Mutating an antibody Fv against a gammaproteobacterial substrate-binding domain

Target, a substrate-binding domain-containing protein from Gammaproteobacteria, possibly one domain of it: GHQRIALLGENNNQAFILQRRNGFLDALREAGLSDAWLRSVPATRRGGYQATLELLRLPEPPTAIITDCNTHGDGAAMALAHLGRLT

Starting Fv: VH: QVQLVQSGAEVRKPGASTKVSCKASGYTFTSYYMHWVRQAPGQGLEWMGIILPANGKTTYAQKLQGRVTMTRDTSTSTVYMELSSLRSEDTAVYYCARENYDEATGEIFLDYWGQGTLVTVSS VL: QSVLTQPSSVSGTPGQRVTISCSGSSSDIIDDGVNWYQQLPGTAPKLLIYGNNLRPSGVPDRFSGSKSGTSASLAISGLQSEDEADYYCAAWDFDGFRWVFGGGTKLTVL

Co-folded model of the target and the binder:
């Protein structure tokens, strides 16, 4: 059901990270969905937090967020908890 | 008006447990992290842990791991901090504090604090 | 293992400007955004400054914050007798997932 899907991906050049990102991009293309909400950020809690705050302040924010590591997930959860009182 | 109202002062013997409550009002309880911070007499502030009331997820200070438990009751908008195996060094004022953030910058801070609960551990 | 270090005490006379320093173990903890809390005797801490230099509504503009490198500072201009209190710097350490507090500074108004 979600049409605006974000991915918080690690910002390194290891092959499996690039393959995962490309697989996500292929899935979006197959579904006819935009890649406008893909972000490559450091694998840190701060990185996940800041990227999620940025995404949710866009004029057209994502309706779903996928994280590729636990630290991104922890950071995103903190941002979502903060922003939940605004929606 | 945001308020955090804590339970009253307690006196405990070494080896016992204490459970301090913090009742929140004036805001959406489940949307804000709650922290516990303690202050031994004449000493500074020491962070104890964090709980997200929406799902009860916690993280505790390493020093207190295994002795501290934080819980919440969303029906009463109350968080609890329980500290077991009490020692004289646990004598302190215990505070709950609400975490907030600046929408424009993402900066994080503790904007409202409970009045504090003195827990005295004496033999 | 982030640490914030403060002087144990500072003093001033009414009308003066005083500063309280907060030295971080690295620039990362300072860049996470330093808070300053005022604790009047017998009361809970009160937020004065967050994000190194941002002032919440209701806090007088004679309280200001700044940072440089591995240090943050709280400045109090127009010192008043009611400013006599303990002052703590603090930051949320994202990597350690914990609040770090400085040891506190006792401000005496002479």
């Amino acid at each position: 059901g979600h049409q605006r899907i974000a991915l918080l991906g690690e910002n390194n050049n290891q092959a499996f990270i690039l393959q995962r990102r490309n697989g996500f991009l292929d899935a979006l293309r197959e579904a006819g969905l935009s890649d406008a909400w893909l972000r490559s950020v450091p694998a840190t809690r701060r990185g996940g937090y800041q990227a999620t705050l940025e995404l949710l302040r866009l004029p057209e924010p994502p309706t779903a967020i996928i994280t590729d590591c636990n630290t991104h997930g922890d950071g995103a959860a903190m941002a979502l908890a903060h922003l939940g009182r605004l929606t | 008006q945001v308020q955090l109202v804590q339970s009253g002062a307690e006196v405990r013997k070494p080896g016992a447990s204490t459970k301090v409550s913090c009742k929140a009002s004036g805001y959406t309880f489940t949307s804000y992290y709650m922290h516990w911070v303690r202050q031994a007499p004449g000493q500074g502030l020491e962070w104890m842990g964090i709980i997200l009331p929406a799902n009860g997820k916690t993280t505790y200070a390493q020093k207190l791991q295994g002795r501290v438990t934080m819980t919440r009751d969303t029906s009463t908008s109350t968080v609890y901090m329980e500290l077991s195996s009490l020692r004289s060094e646990d004598t302190a004022v215990y505070y709950c504090a609400r975490e907030n953030y600046d929408e424009a910058t993402g900066e994080i801070f503790l904007d409202y604090w409970g009045q504090g609960t003195l827990v005295t551990v004496s033999s | 293992q982030s640490v914030l270090t403060q002087p144990s005490s500072v003093s001033g006379t009414p009308g003066q400007r005083v500063t309280i320093s907060c030295s971080g173990s690295s620039s990362d903890i300072i860049d996470d955004g330093v808070n300053w809390y005022q604790q009047l005797p017998g009361t809970a801490p009160k937020l004065l400054i967050y994000g190194n230099n941002l002032r919440p509504s209701g806090v007088p503009d004679r309280f200001s914050g700044s940072k440089s490198g591995t240090s943050a500072s709280l400045a109090i201009s127009g010192l008043q007798s009611e400013d006599e209190a303990d002052y703590y710097c603090a930051a949320w350490d994202f990597d350690g997932f914990r609040w770090v507090f400085g040891g506190g500074t006792k401000l005496t108004v002479l």

The site was largely helical. At the start, the VH loops covered target M78, A81, H82, L83 and R85 and reached Y49, R57 and L86, while VL met R45, R46, Y49 and M78. Binder residues are marked VH or VL and numbered sequentially along each chain, and unmarked residues are the target's. Each mutant was built on, and compared with, the best design so far, the template. All structures and outcomes were computed, and none was confirmed by experiment.

1. Predicted affinity following VH Y101I/VL D32E turned out lower. VH Y101, in CDR-H3, had hydrogen-bonded to the H82 backbone and lain against H82, L83 and R85, while VL D32, in CDR-L1, had formed a salt bridge with R46. Isoleucine lacks the ring and hydroxyl, and glutamate moves the charge outward. The mutant could not be placed reliably, and either mutation might have been responsible.

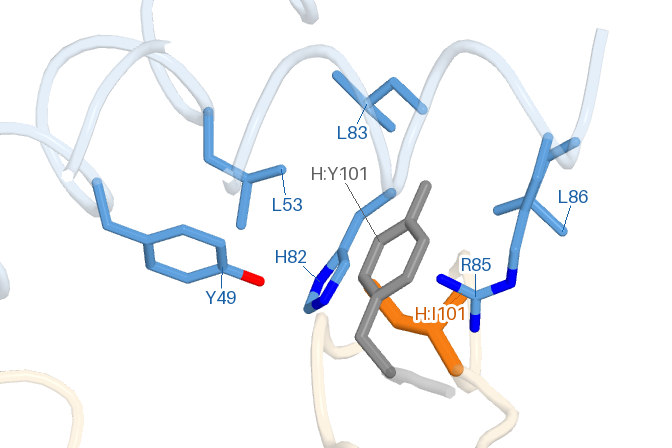
VH Y101I near target H82, L83 and R85, with the old side chain gray, the new one orange and target residues blue. Dashes in these pictures mark polar contacts in a single prediction; some don't hold up in repeat predictions, and the text doesn't count them.

2. VH E99S/Y101W left predicted binding about as it was. In CDR-H3, the short serine only grazed H82, to which the glutamate had hydrogen-bonded. Tryptophan still lay against H82 and R85 but gave up L83 and the backbone hydrogen bond, and VH N100 lost its bond to R85. A large ring against H82 may have mattered more than these polar contacts. The template was retained.

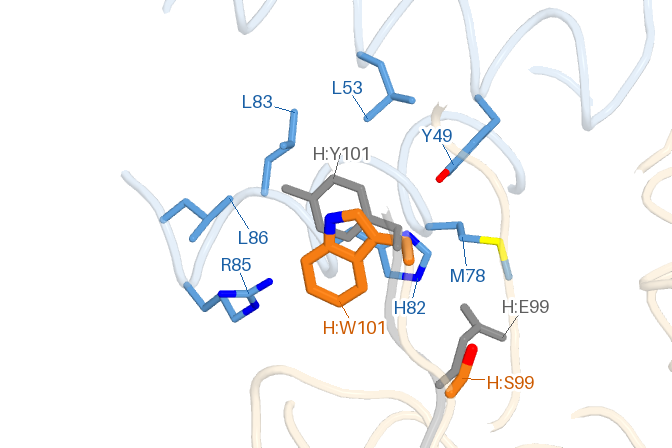
VH E99S/Y101W with target H82, L83 and R85.

3. With VH L52D/VL F94Y, modelled binding dropped. VH L52, in CDR-H2, had rested on A81, and VL F94, in CDR-L3, on R45, R46 and Y49. Both mutations put polar groups where hydrocarbon had met the target, which could carry a desolvation cost, but there was no dependable structure in which to check this.

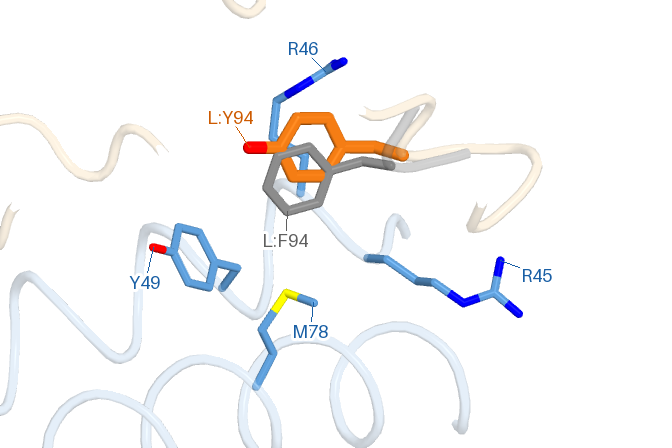
VL F94Y laid onto the template's pose, near target R45, R46 and Y49.

4. The VH Y32A/I108V/VL D28N mutant's predicted affinity decreased, and its position on the target was uncertain. VH Y32, in CDR-H1, had leaned on R85, and VH I108, in CDR-H3, on Y49 and H82. VL D28, in CDR-L1, had made no lasting contact. Trimming two packing side chains at once was a plausible cause, though the three mutations were not separated.

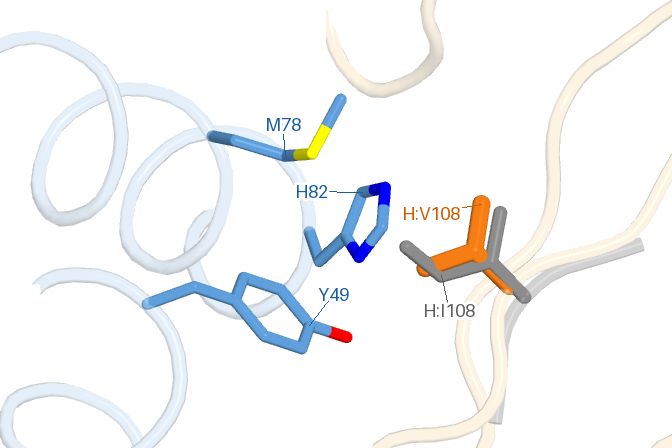
VH I108V laid onto the template's pose, near target Y49, M78 and H82.

5. The computed change in binding for VH L52I was a decrease, again without a trustworthy pose. Isoleucine is as hydrophobic as the leucine that had touched A81, but it branches closer to the backbone. Together with the aspartate mutant, this suggested that the position depended on leucine's shape, either for meeting the target or for supporting CDR-H2.

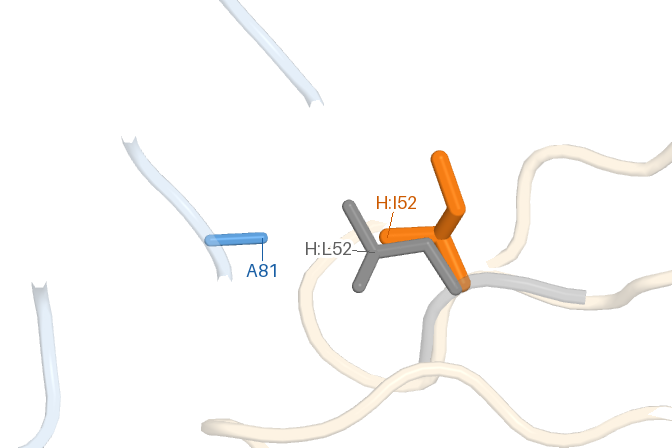
VH L52I laid onto the template's pose, beside target A81.

6. VH I108K/VL W92F/F97E was expected to come out level with the template. Lysine kept the Y49 contact but left H82. In CDR-L3, the smaller ring at VL 92 stayed on M78, and VL 97 moved from R45 to M78. VL F94 gained M78 and a backbone hydrogen bond to R45, while VH Y33 lost M78 and VH E99 lost its bond to H82. Gains and losses apparently cancelled, and the template stayed.

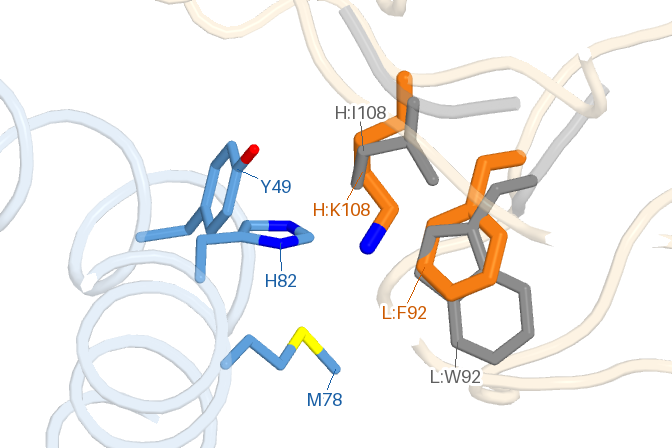
VH I108K/VL W92F with target Y49, M78 and H82.

7. Predicted affinity following VL G96F was essentially unchanged. Neither glycine nor phenylalanine at this CDR-L3 position engaged the target consistently, and the only gain was some packing of VL D32 against R46. The ring seemed to be tolerated without finding a partner, and it was not kept.

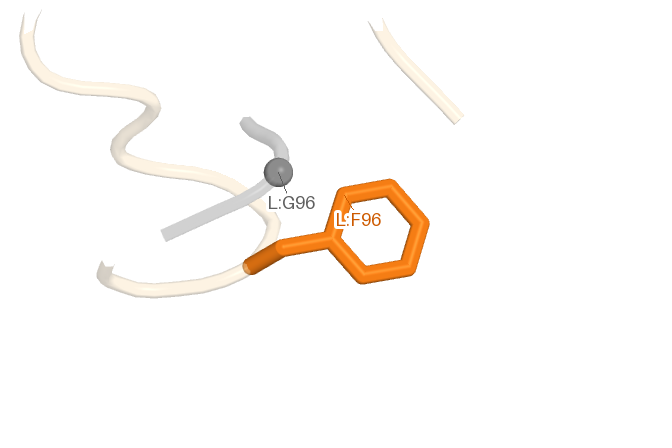
Close-up of VL G96F, with no target residue near enough to draw.

8. VH Y101N/G106D/VL F94N weakened predicted binding and gave no reliable complex. Small polar amides replaced the rings that had covered H82, L83 and R85 on one side and R45, R46 and Y49 on the other. Aspartate may also have constrained CDR-H3 where the glycine backbone had hydrogen-bonded to Y49. Any of the three could have contributed.

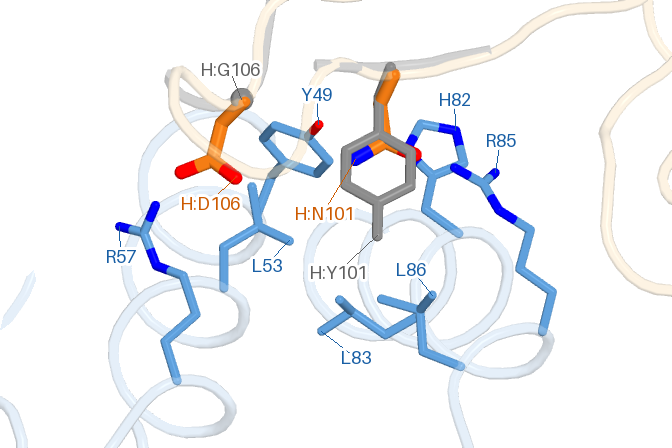
VH Y101N/G106D laid onto the template's pose, near target Y49, R57, H82 and R85.

9. With VL D31T, modelled binding held steady. The CDR-L1 aspartate had no persistent partner, whereas the threonine made a backbone hydrogen bond to R46. Elsewhere, VH Y33 lost its contact with M78. The exchange brought no clear benefit, so the starting design remained the template.

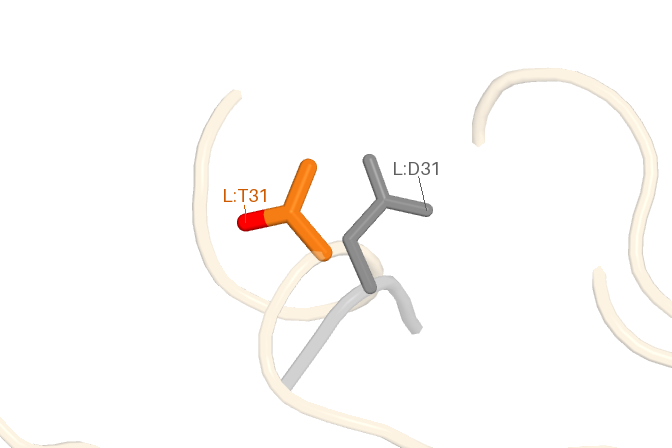
Close-up of VL D31T, with no target residue within drawing range.

10. The VH Y33F/N100Y/A104V mutant's predicted affinity increased greatly, and it became the template. Phenylalanine, in CDR-H1, covered M78 and A81 as tyrosine had. In CDR-H3, VH N100 had bonded to R85 and VH A104 had brushed R57, yet neither replacement held a target contact. The gains lay elsewhere: VH Y101 hydrogen-bonded to R57, VH E103 packed against L83, and VH L52 moved from A81 to L86, while VH S31 and Y32 left R85. This looked like a reseating of the VH loops, which could not be assigned to any one mutation.

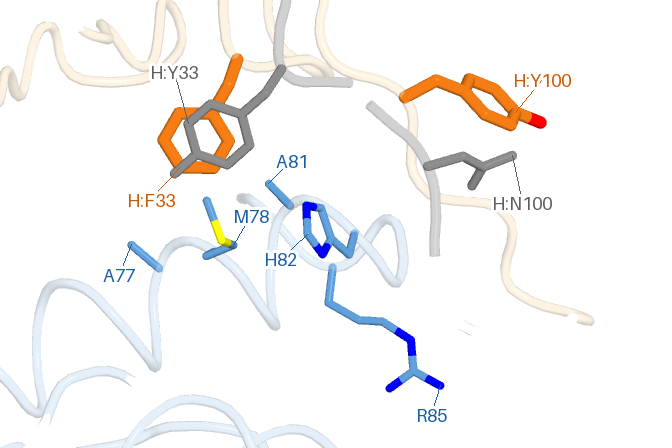
VH Y33F/N100Y with target M78, A81, H82 and R85.

11. The computed change in binding for VL F94L was an increase, and the leucine was carried forward. In the new template, the phenylalanine had touched R46, Y49 and M78. Leucine gave up M78 and took in R45, keeping the other two. A compact hydrophobic side chain probably fitted better between the tyrosine ring and the aliphatic stems of the two arginines.

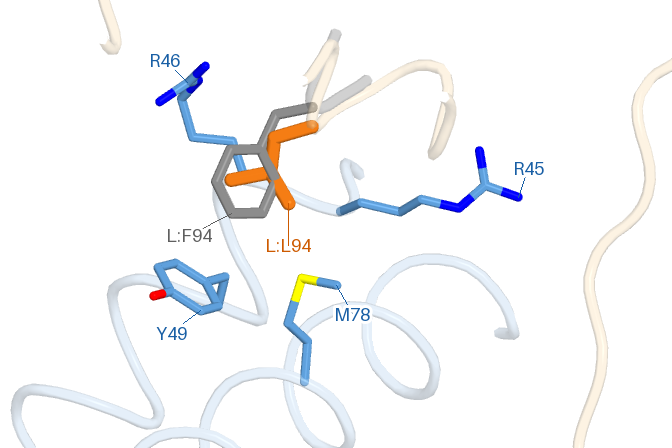
VL F94L with target R45, R46, Y49 and M78.

12. VH F33Y/G106D/VL D31T was expected to fall far behind the template, and it had no convincing pose. Of the three residues replaced, only VH F33 had been in steady contact, with M78 and A81. The mutations restored its hydroxyl, put a charge in place of a flexible CDR-H3 glycine and removed a charge from CDR-L1. The contacts did not identify a cause.

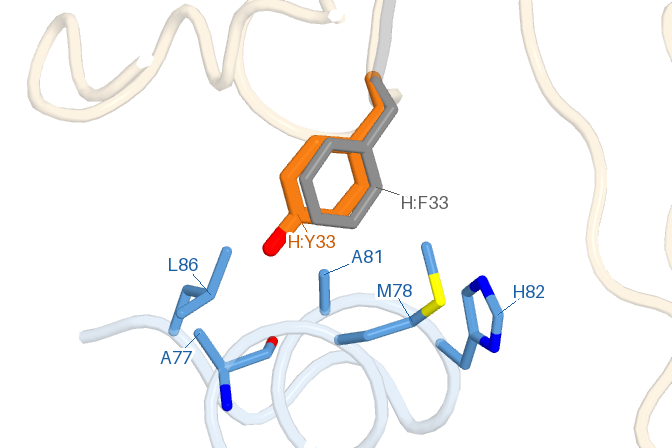
VH F33Y laid onto the template's pose, near target A77, M78, A81 and H82.

13. Predicted affinity following VH F33Y/VL D31T turned out far lower, with the placement again unresolved. Evidently the loss did not require VH G106D. Yet tyrosine at VH 33 and threonine at VL 31 had coexisted harmlessly in mutant 9. Their effect seemed to depend on the mutations acquired since, in a way the contacts did not explain.

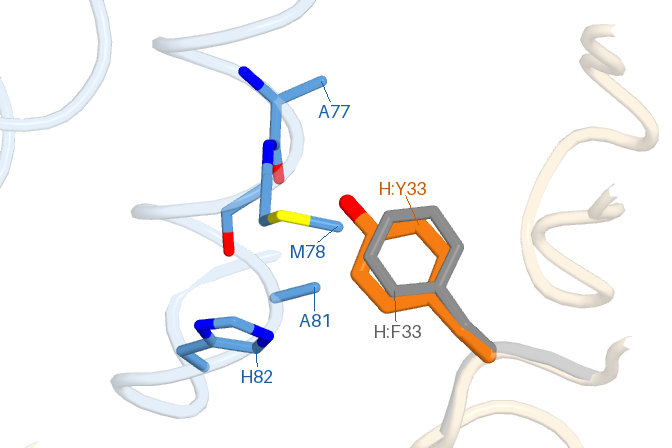
VH F33Y superposed on the template's pose, beside target M78 and A81.

14. VH F33Y/E99Q strengthened predicted binding and became the template. Tyrosine kept the packing on M78 and A81 and added a hydrogen bond to the M78 backbone. Glutamine preserved the bond to H82 without glutamate's charge, which may have made it easier to bury. The tyrosine was therefore not harmful in every setting, casting suspicion on VL D31T in the previous two mutants, although the glutamine might instead have been what made it acceptable.

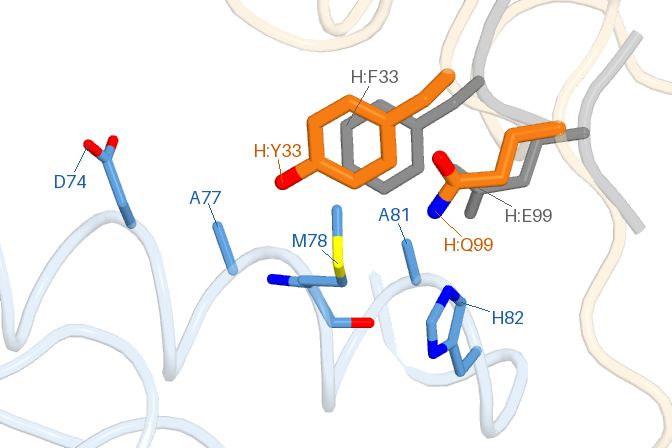
VH F33Y/E99Q with target M78, A81 and H82.

15. With VH Y101L/VL L94F, modelled binding dropped sharply. Leucine at VH 101 lost the hydrogen bond to R57, though it packed against Y49, L53, A79 and H82 and made a backbone bond to H82. Phenylalanine at VL 94 added M78. VH S31 and Y32 also gained H82, and VH G106 bonded to Y49. However, VH Y33 lost its bond to M78, VH L52 left L86, and VH K57 lost a hydrogen bond to N70. The new contacts apparently came with a less favorable seating of VH. Since leucine had already outperformed phenylalanine at VL 94, both mutations may have shared the blame.

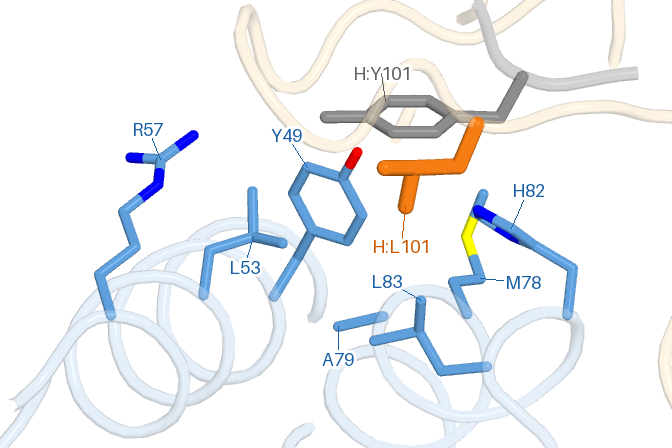
VH Y101L with target Y49, L53, R57, A79 and H82.

16. The VL V34A mutant's predicted affinity was maintained. Neither side chain at this CDR-L1 position held a contact with the target, so shortening it presumably left the interface alone. The template was unchanged.

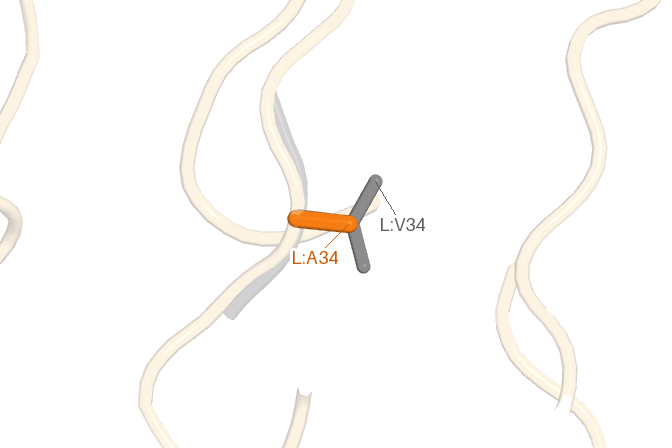
Close-up of VL V34A, with no target residue close enough to show.

The best design overall was mutant 14: VH: QVQLVQSGAEVRKPGASTKVSCKASGYTFTSYYMHWVRQAPGQGLEWMGIILPANGKTTYAQKLQGRVTMTRDTSTSTVYMELSSLRSEDTAVYYCARQYYDEVTGEIFLDYWGQGTLVTVSS VL: QSVLTQPSSVSGTPGQRVTISCSGSSSDIIDDGVNWYQQLPGTAPKLLIYGNNLRPSGVPDRFSGSKSGTSASLAISGLQSEDEADYYCAAWDLDGFRWVFGGGTKLTVL

It differed from the start by VH E99Q/N100Y/A104V and VL F94L, with VH 33 back at tyrosine. Its interface was modelled with confidence, and its predicted binding was far better than that of the starting Fv.

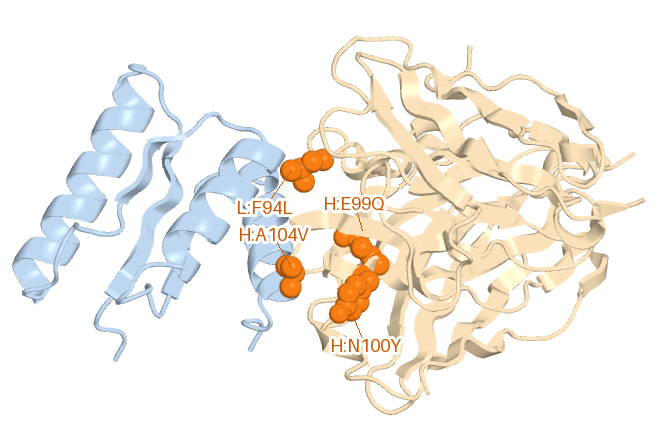
The whole final complex, with the target pale blue, the binder pale orange and side chains that differ from the start as orange spheres.

For this target, the predictions favored hydrophobic cover over M78, A81 and H82, edged with hydrogen bonds. That meant tyrosine at VH 33, packing on M78 and A81 and bonding to the M78 backbone, accompanied by glutamine at VH 99 for H82. VH 101 appeared to need an aromatic ring against H82, with tyrosine also reaching R57. VH I108 and E103 packed on H82 and L83, and VL W92 and F97 on M78. In CDR-H2, leucine at VH 52 met L86, and VH K57 supplied a hydrogen bond to N70 and a salt bridge to D74. At the basic R45/R46 patch, the models favored leucine at VL 94, flanked by VL D32 for a salt bridge to R46 and VL D95 for backbone-mediated bonds. VH Y100 and V104 arrived with the large predicted gain and would be worth keeping, despite having no steady target contact.

The predictions argued against isoleucine at VH 52 and preferred leucine to phenylalanine at VL 94. More tentatively, because they appeared only in combinations, they disfavored non-aromatic residues at VH 101, polar residues at VL 94, aspartate at VH 52 or 106, and VL D31T alongside VH F33Y on the improved template. Preserving the seating of the VH loops seemed to matter more than adding contacts.